Engineer: This site on a MaoC family dehydratase from Actinomycetes sets an exposed strand edge beside helices and loops, mixing backbone hydrogen-bonding groups, greasy side chains and charges. How does a 63-residue minibinder satisfy them all?

The target sequence is: MTDILDLRFGATLPTVVLPAVSAEKMKTMAALLSDSNPIHFDVNAVRALGMGERPVNQGPTNMAYVMNYLGEVFGSVNDVRKLSVRFVGNVCAGDILEVSGTVDEVDVDLCTLTIQLRIQGGPLALTARASVTRRAVTQ

The starting binder is: MTIKELAKSIKKMFSPLDIIYMELDYTDDEATIYMKSKNSEINAYLKKKGNFWFIVETEIEFK

In silico complex, binder last:
């Protein structure tokens, strides 16, 4: 359905709800990345840094949710030309996340999107701007 | 986490892009990492909290 997706200014992209963030997957990711920061698996470390009571997800994993979202909405990540991400809040084990977006600008060759990763019923964790090519939109 | 360990961890985080060049510039509590792959340029901005580094912003441009 990506060929008929409405990419006009102000259009709303579909919202995707992700499964609750898994503490077990977070430990696996820390091992794979050789990331020794204990906030991903040690609640005492999370408390000591004033970051709450639950393990904190990796920032790059949160960004990957946005890339996956773009791939789902547009059928391919190959149309993405730029992605800028600002990490504005923590995502913790057990959080249910929503990824949503809007069309900001429509130029001859590119469409600019704002994408948000939000804790369901809660605060914004990440905001992103993406530029995607328009070549497949206008049959 | 030493700066060497930070660089290793960041390169792994972007491993799907096959990073071929990395430039790291840092102070006691801030860092900027510039990376290139065959098809992309990446800038990552980090801040230190306690003894650990956190990415606060990432920019990726694909060719």
């Amino acid at each position: 359905m990506t060929d008929i997706l409405d990419l006009r200014f102000g259009a709303t992209l579909p919202t995707v709800v992700l499964p609750a963030v898994s503490a077990e997957k977070m430990k696996t990711m820390a091992a794979l990345l050789s990331d020794s920061n204990p906030i991903h698996f040690d609640v005492n470390a999370v408390r000591a840094l004033g970051m709450g009571e639950r393990p904190v997800n990796q920032g790059p994993t949160n960004m990957a949710y946005v890339m996956n979202y773009l791939g789902e909405v547009f059928g391919s990540v190959n149309d993405v030309r730029k992605l800028s991400v600002r990490f504005v809040g923590n995502v913790c084990a057990g959080d249910i996340l929503e990824v949503s977006g809007t069309v900001d600008e429509v130029d001859v060759d590119l469409c600019t999107l704002t994408i948000q990763l939000r804790i369901q019923g809660g605060p914004l964790a990440l905001t992103a701007r993406a530029s995607v090519t328009r070549r497949a939109v206008t049959q | 986490m030493t700066i060497k360990e930070l660089a290793k961890s960041i390169k792994k985080m972007f491993s799907p892009l096959d990073i071929i060049y990395m430039e790291l510039d840092y102070t006691d509590d801030e860092a900027t990492i510039y990376m290139k792959s065959k098809n992309s340029e990446i800038n990552a901005y980090l801040k230190k909290k306690g003894n650990f580094w956190f990415i606060v912003e990432t920019e990726i441009e694909f060719k």

Analyst: Every structure and effect on binding here is a computational judgment of a modelled interface, with nothing measured. The binder's fourth strand pairs with the target strand from R81 to F87, while its first helix lies against target L33, P60 and M63.

Engineer: Take the binder replacements M to Q at position 13, F to P at position 52 and F to M at position 62. M13 touches target L33 and P60, F52 target N37 and P38, and F62 target V80 and R81. How would engagement change?

Analyst: It is predicted to weaken, so the parent sequence stays. The mutant has no reliable placement on the target. Proline removes a backbone hydrogen-bond donor and two aromatic rings disappear, but the blame cannot be divided.

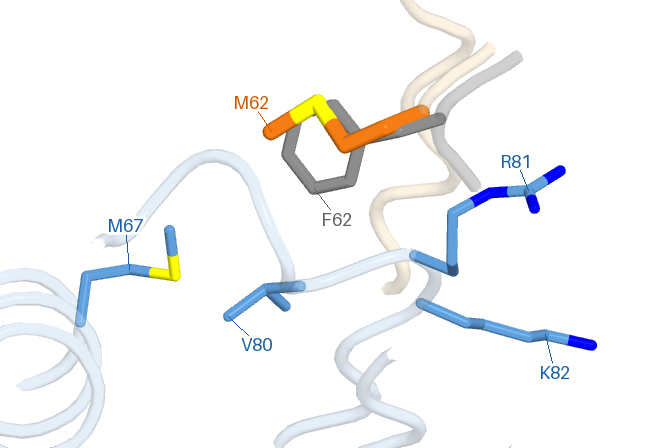
F to M at position 62 near target M67, V80, R81 and K82, with the old side chain gray, the new one orange and target residues blue. In every panel, a dashed line is a polar contact in that particular model; the text follows the consensus of the predictions, so the two can differ.

Engineer: How does a mutant with S to D at position 9, K to L at position 49 and E to K at position 57 compare? S9 grazes target L33 to D35, K49 grazes target L49, and E57 forms a salt bridge with target R86.

Analyst: It falls short of the parent sequence in predicted affinity. Binder D9 sits near target D35, and binder K57 near target R86. These like-charge pairings probably outweigh the contacts gained elsewhere.

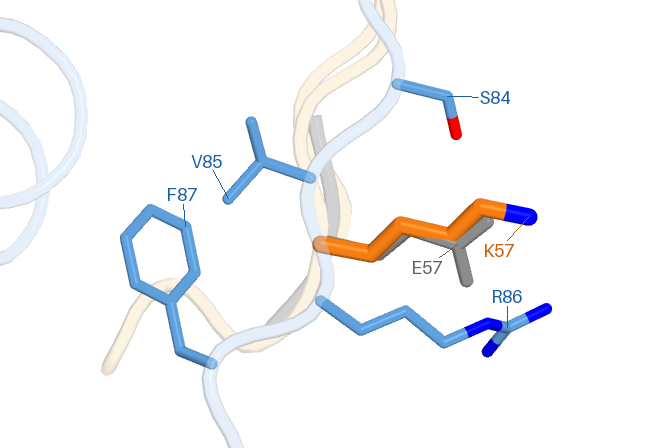
E to K at position 57 beside target S84 to F87.

Engineer: Does T to I at position 58 improve or worsen binding? T58 rests against target M63 and makes a backbone hydrogen bond with target V85.

Analyst: It greatly improves predicted binding, and this mutant becomes the parent sequence. I58 keeps both interactions and reaches target F87, while binder E59 now meets target S84. Isoleucine retains threonine's strand-friendly branching but trades the hydroxyl for hydrocarbon, which likely suits these nonpolar neighbours.

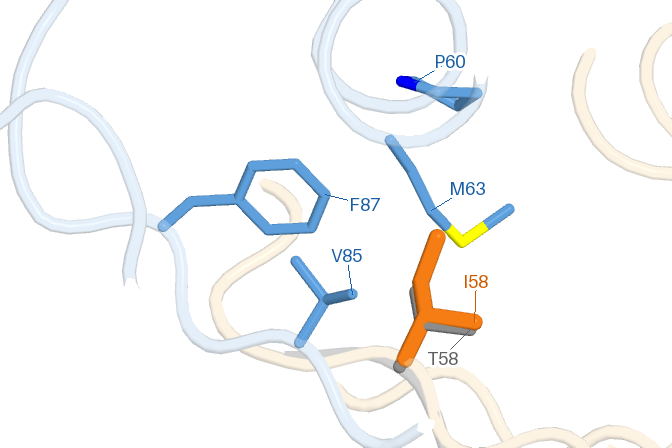
T to I at position 58 among target P60, M63, V85 and F87.

Engineer: Does binding get worse or better with K to E at position 47? K47 has no lasting target contact.

Analyst: Most likely neither, by the prediction, and it is not kept. E47 also stays clear of the target, presumably why reversing the charge matters little.

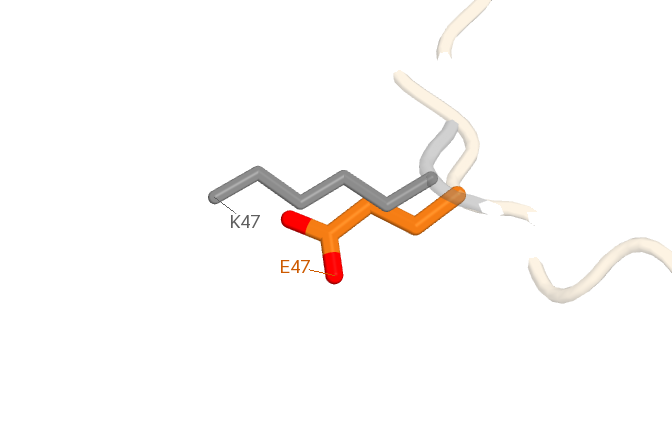
K to E at position 47, with no target residue near enough to draw.

Engineer: Consider F to W at position 54, I to Q at position 58 and I to V at position 60. F54 brushes target M51, I58 touches target M63 and F87, and I60 touches M63 too. Is the interaction likely to be reinforced?

Analyst: No, it is predicted to be badly undermined, and no dependable bound arrangement emerges. A polar amide at position 58 is a plausible culprit, given the gain from isoleucine, though the other replacements may contribute.

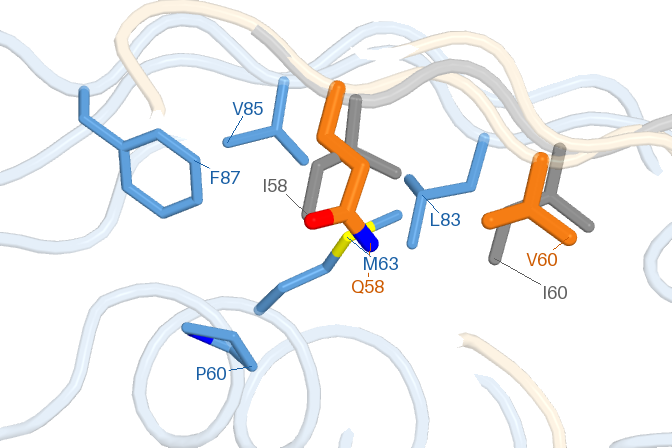
I to Q at position 58 and I to V at position 60 near target P60, M63, L83, V85 and F87.

Engineer: What happens to engagement with F to V at position 14, F to L at position 52 and F to V at position 54? Those rings touch target M63, L49 and, lightly, M51, respectively.

Analyst: Modelled engagement weakens sharply. Neither valine holds a target contact, and binder L52 only skims target N37, I39 and M51. Shrinking these side chains together probably costs nonpolar coverage and may loosen the binder's fold.

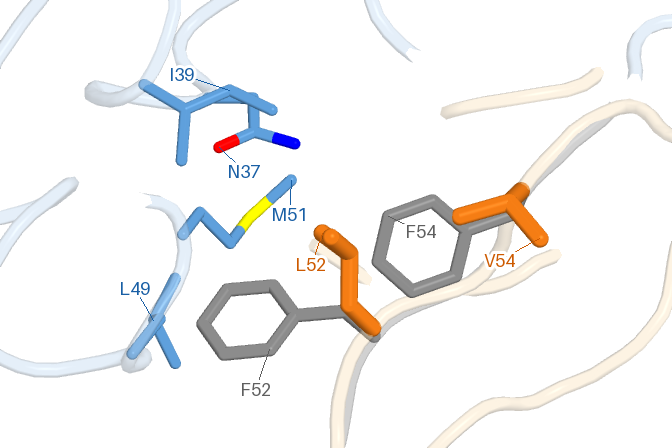
F to L at position 52 and F to V at position 54 near target N37, I39, L49 and M51.

Engineer: Where does K to E at position 8, with M to S at position 13 and A to V at position 44, stand? Only M13 has steady contacts, with target L33, Q58 and P60.

Analyst: It outperforms the parent sequence in predicted affinity, and all three replacements carry forward. Binder S13 keeps only target P60, while E8 and V44 remain away from the target. The contacts do not explain this gain.

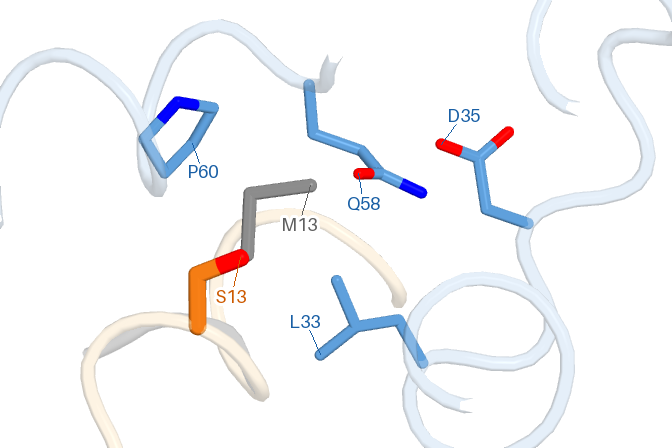
M to S at position 13 near target L33, D35, Q58 and P60.

Engineer: Do M to Q at position 1, G to K at position 50 and E to Y at position 57 help or hurt? M1 touches target D35 and S36, and G50 nothing steadily. E57 hydrogen-bonds to target S84 and pairs with R86.

Analyst: They improve predicted binding, giving a new parent sequence. Q1 meets target N37, K50 brushes target L49, and Y57 lies across target S84, V85 and R86. Binder E59 gains a salt bridge with target K82 and I58 reaches target P60, though F14 leaves target M63. The ring's broad face may compensate for the lost charge pair, but its contribution is not isolated.

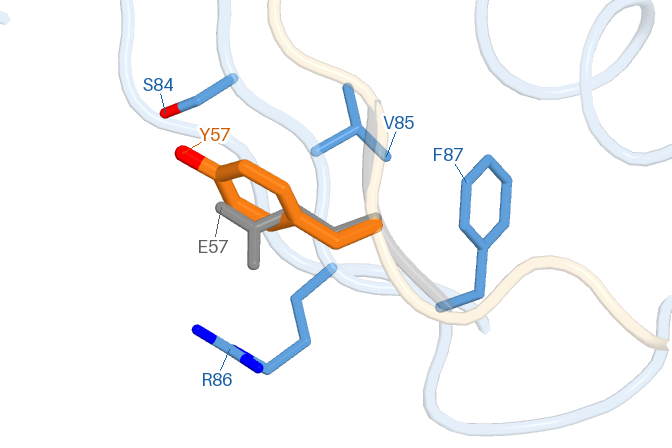
E to Y at position 57 beside target S84 to F87.

Engineer: Is binding better or worse with L to K at position 6, I to V at position 60 and F to S at position 62? L6 has no regular contact, I60 touches target M63 and L83, and F62 touches target M67, V80 and R81.

Analyst: Worse, the prediction says. K6 gains a salt bridge with target D35, but V60 and S62 retain only their backbone hydrogen bonds, and I58 loses target P60. Strand pairing seems to need side-chain packing alongside it.

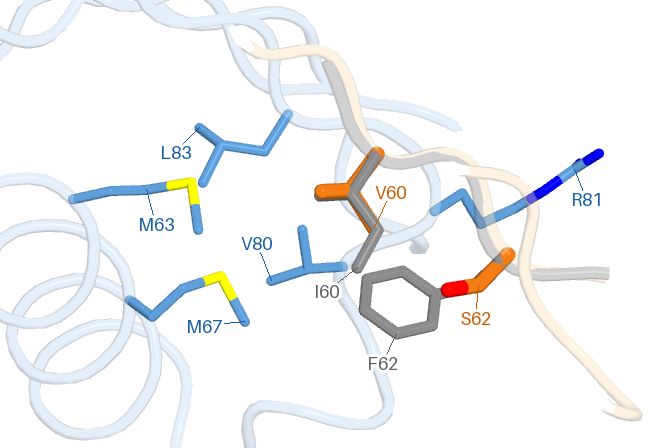
I to V at position 60 and F to S at position 62 near target M63, M67, V80, R81 and L83.

Engineer: Would K to F at position 12, I to K at position 55 and E to I at position 59 reinforce the interaction? K12 touches target L33 and hydrogen-bonds to S34, I55 touches target P60 and F87, and E59 meets target K82 and S84.

Analyst: No, they are expected to undermine it severely. F12 loses the hydrogen bond, I59 loses the salt bridge, and K55 brings charge against the same nonpolar partners. Binder S13 and Y57 also shed contacts. Any of these could contribute.

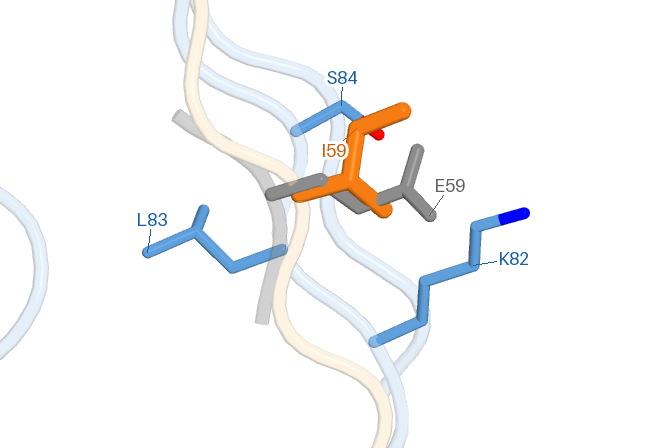
E to I at position 59 beside target K82, L83 and S84.

Engineer: How would Q to E at position 1, E to M at position 59 and F to H at position 62 alter engagement? Q1 touches target N37, E59 pairs with target K82, and F62 touches target M67, V80 and R81.

Analyst: It weakens greatly in the prediction. E1 only grazes the target, and M59 touches target K82 without a charge to pair. H62 stays on target R81 but loses M67 and V80, suggesting that a smaller, polar ring substitutes poorly.

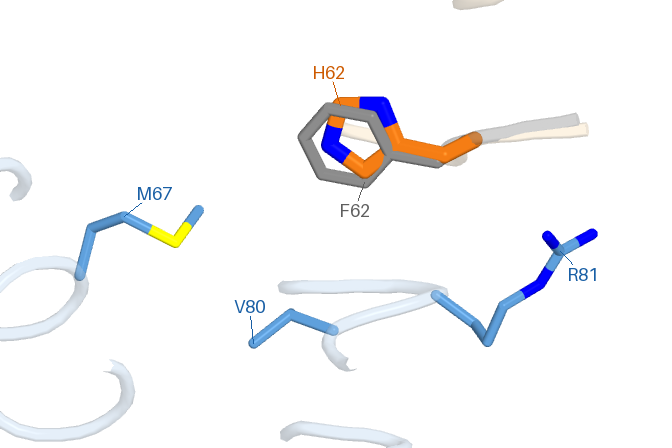
F to H at position 62 near target M67, V80 and R81.

Engineer: How does V to K at position 56 compare? V56 makes a backbone hydrogen bond with target F87.

Analyst: It closely matches the parent sequence in predicted affinity and is not adopted. K56 keeps that bond, so the backbone probably does the work here.

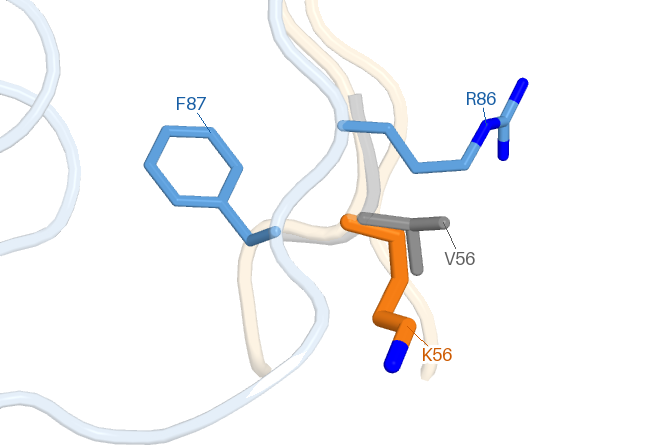
V to K at position 56 beside target R86 and F87.

Engineer: Does F to Y at position 52 improve or worsen binding? F52 leans on target L49.

Analyst: Neither; it is predicted to be neutral, so phenylalanine stays. Y52 touches target N37 instead, apparently exchanging one contact for another of similar value.

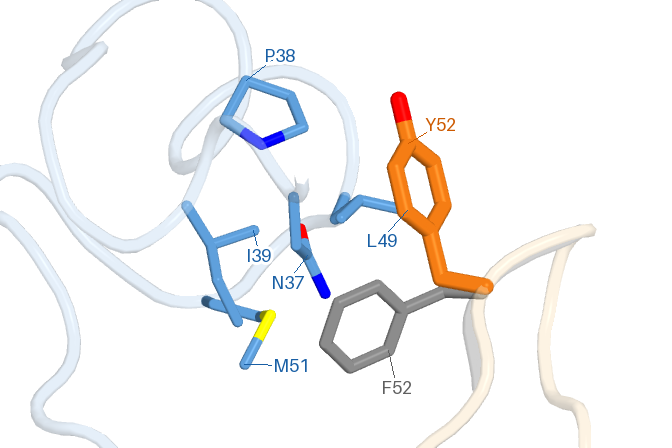
F to Y at position 52 near target N37, P38, I39, L49 and M51.

Engineer: Which way does binding go with S to G at position 13, E to L at position 59 and E to Q at position 61? S13 touches target P60, E59 pairs with target K82, and E61 skims target R81 and K82.

Analyst: Most likely worse, as computed. G13 leaves target P60, L59 cannot form the salt bridge, and Q61 still only skims. Binder I58 and F62 lose some packing, although F14 regains target M63. Losing the charge pair may matter, and glycine may loosen the helix.

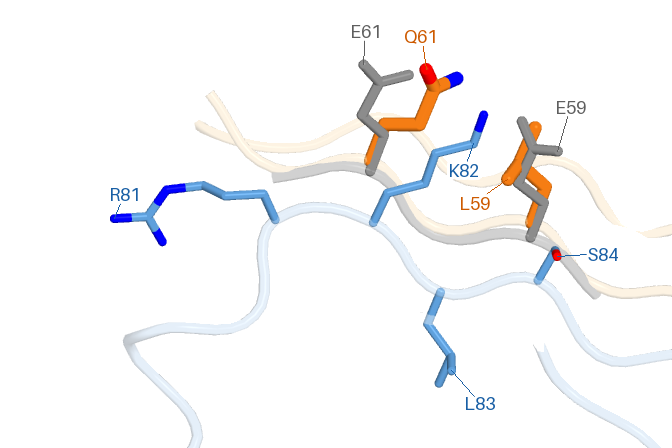
E to L at position 59 and E to Q at position 61 beside target R81 to S84.

Engineer: Is the interaction reinforced by Y to F at position 34, F to Y at position 52 and I to R at position 60? Binder Y34 has no stable contact, F52 touches target L49, and I60 touches target M63 and L83.

Analyst: No, it is predicted to be undermined. F34 stays out of contact, Y52 touches target P38 and L49, and R60 keeps only its backbone bond. Since Y52 alone looks neutral, suspicion falls mainly on arginine in a nonpolar spot.

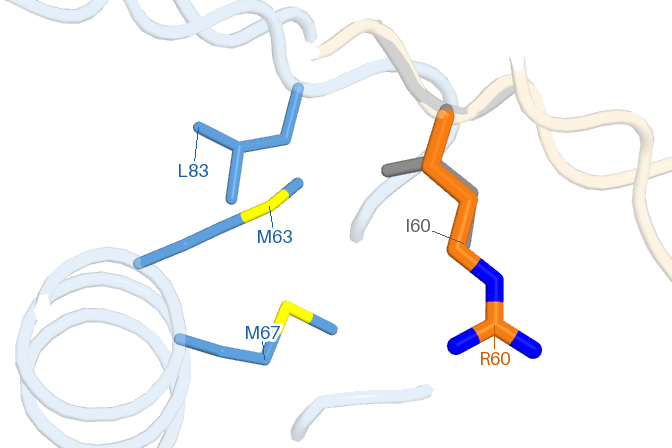
I to R at position 60 near target M63, M67 and L83.

Engineer: How would S to T at position 9 change engagement? S9 hydrogen-bonds to the backbone of target L33 and touches target D35.

Analyst: Predicted engagement is essentially unchanged, so serine stays. T9 contacts both residues without the hydrogen bond, perhaps an even trade.

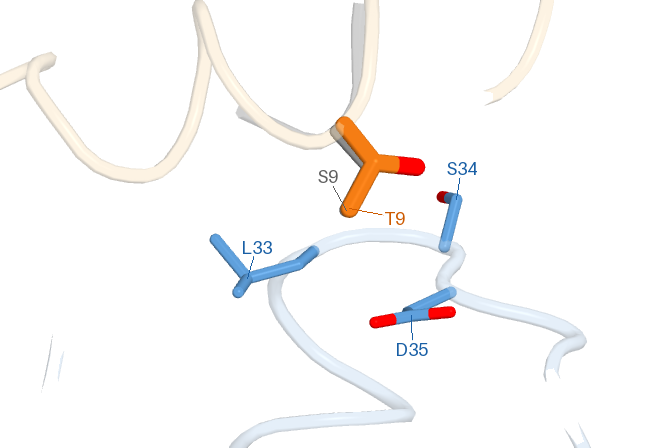
S to T at position 9 beside target L33, S34 and D35.

Engineer: Which design comes out best overall?

Analyst: The parent sequence carrying Q1, E8, S13, V44, K50, Y57 and I58. Its modelled interface is confident, and its predicted binding is far better than the starting binder's.

Its sequence is: QTIKELAESIKKSFSPLDIIYMELDYTDDEATIYMKSKNSEINVYLKKKKNFWFIVYIEIEFK

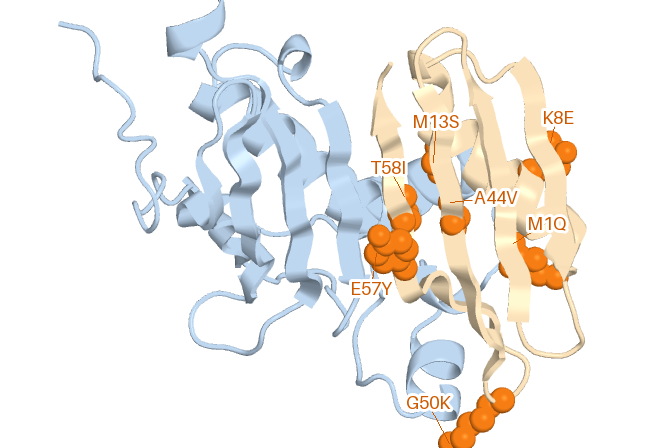
The final complex, with the target pale blue, the binder pale orange and side chains that differ from the start as orange spheres.

Engineer: What does this target want from a binder?

Analyst: The predictions favor a strand whose backbone at positions 56, 58, 60 and 62 pairs with target F87, V85, L83 and R81. Its side chains should cover the nonpolar surface around target P60, M63, M67 and F87. Isoleucine at binder position 58 has the clearest support. Isoleucine at 55 and 60 and phenylalanine at 62 are favored too, on evidence from combined replacements.

On the strand's other face, the predictions favor tyrosine at binder position 57 against target R86, and glutamate at 59 opposite target K82. In the binder's helix, K12 and a small neutral residue at position 9 suit target L33 to D35. Binder position 47 tolerates a charge reversal, 56 accepts lysine, and 52 accepts tyrosine. The predictions argue against like charges facing target D35 or R86, losing the acid at binder position 59, and shrinking or adding polarity to the strand's nonpolar contacts.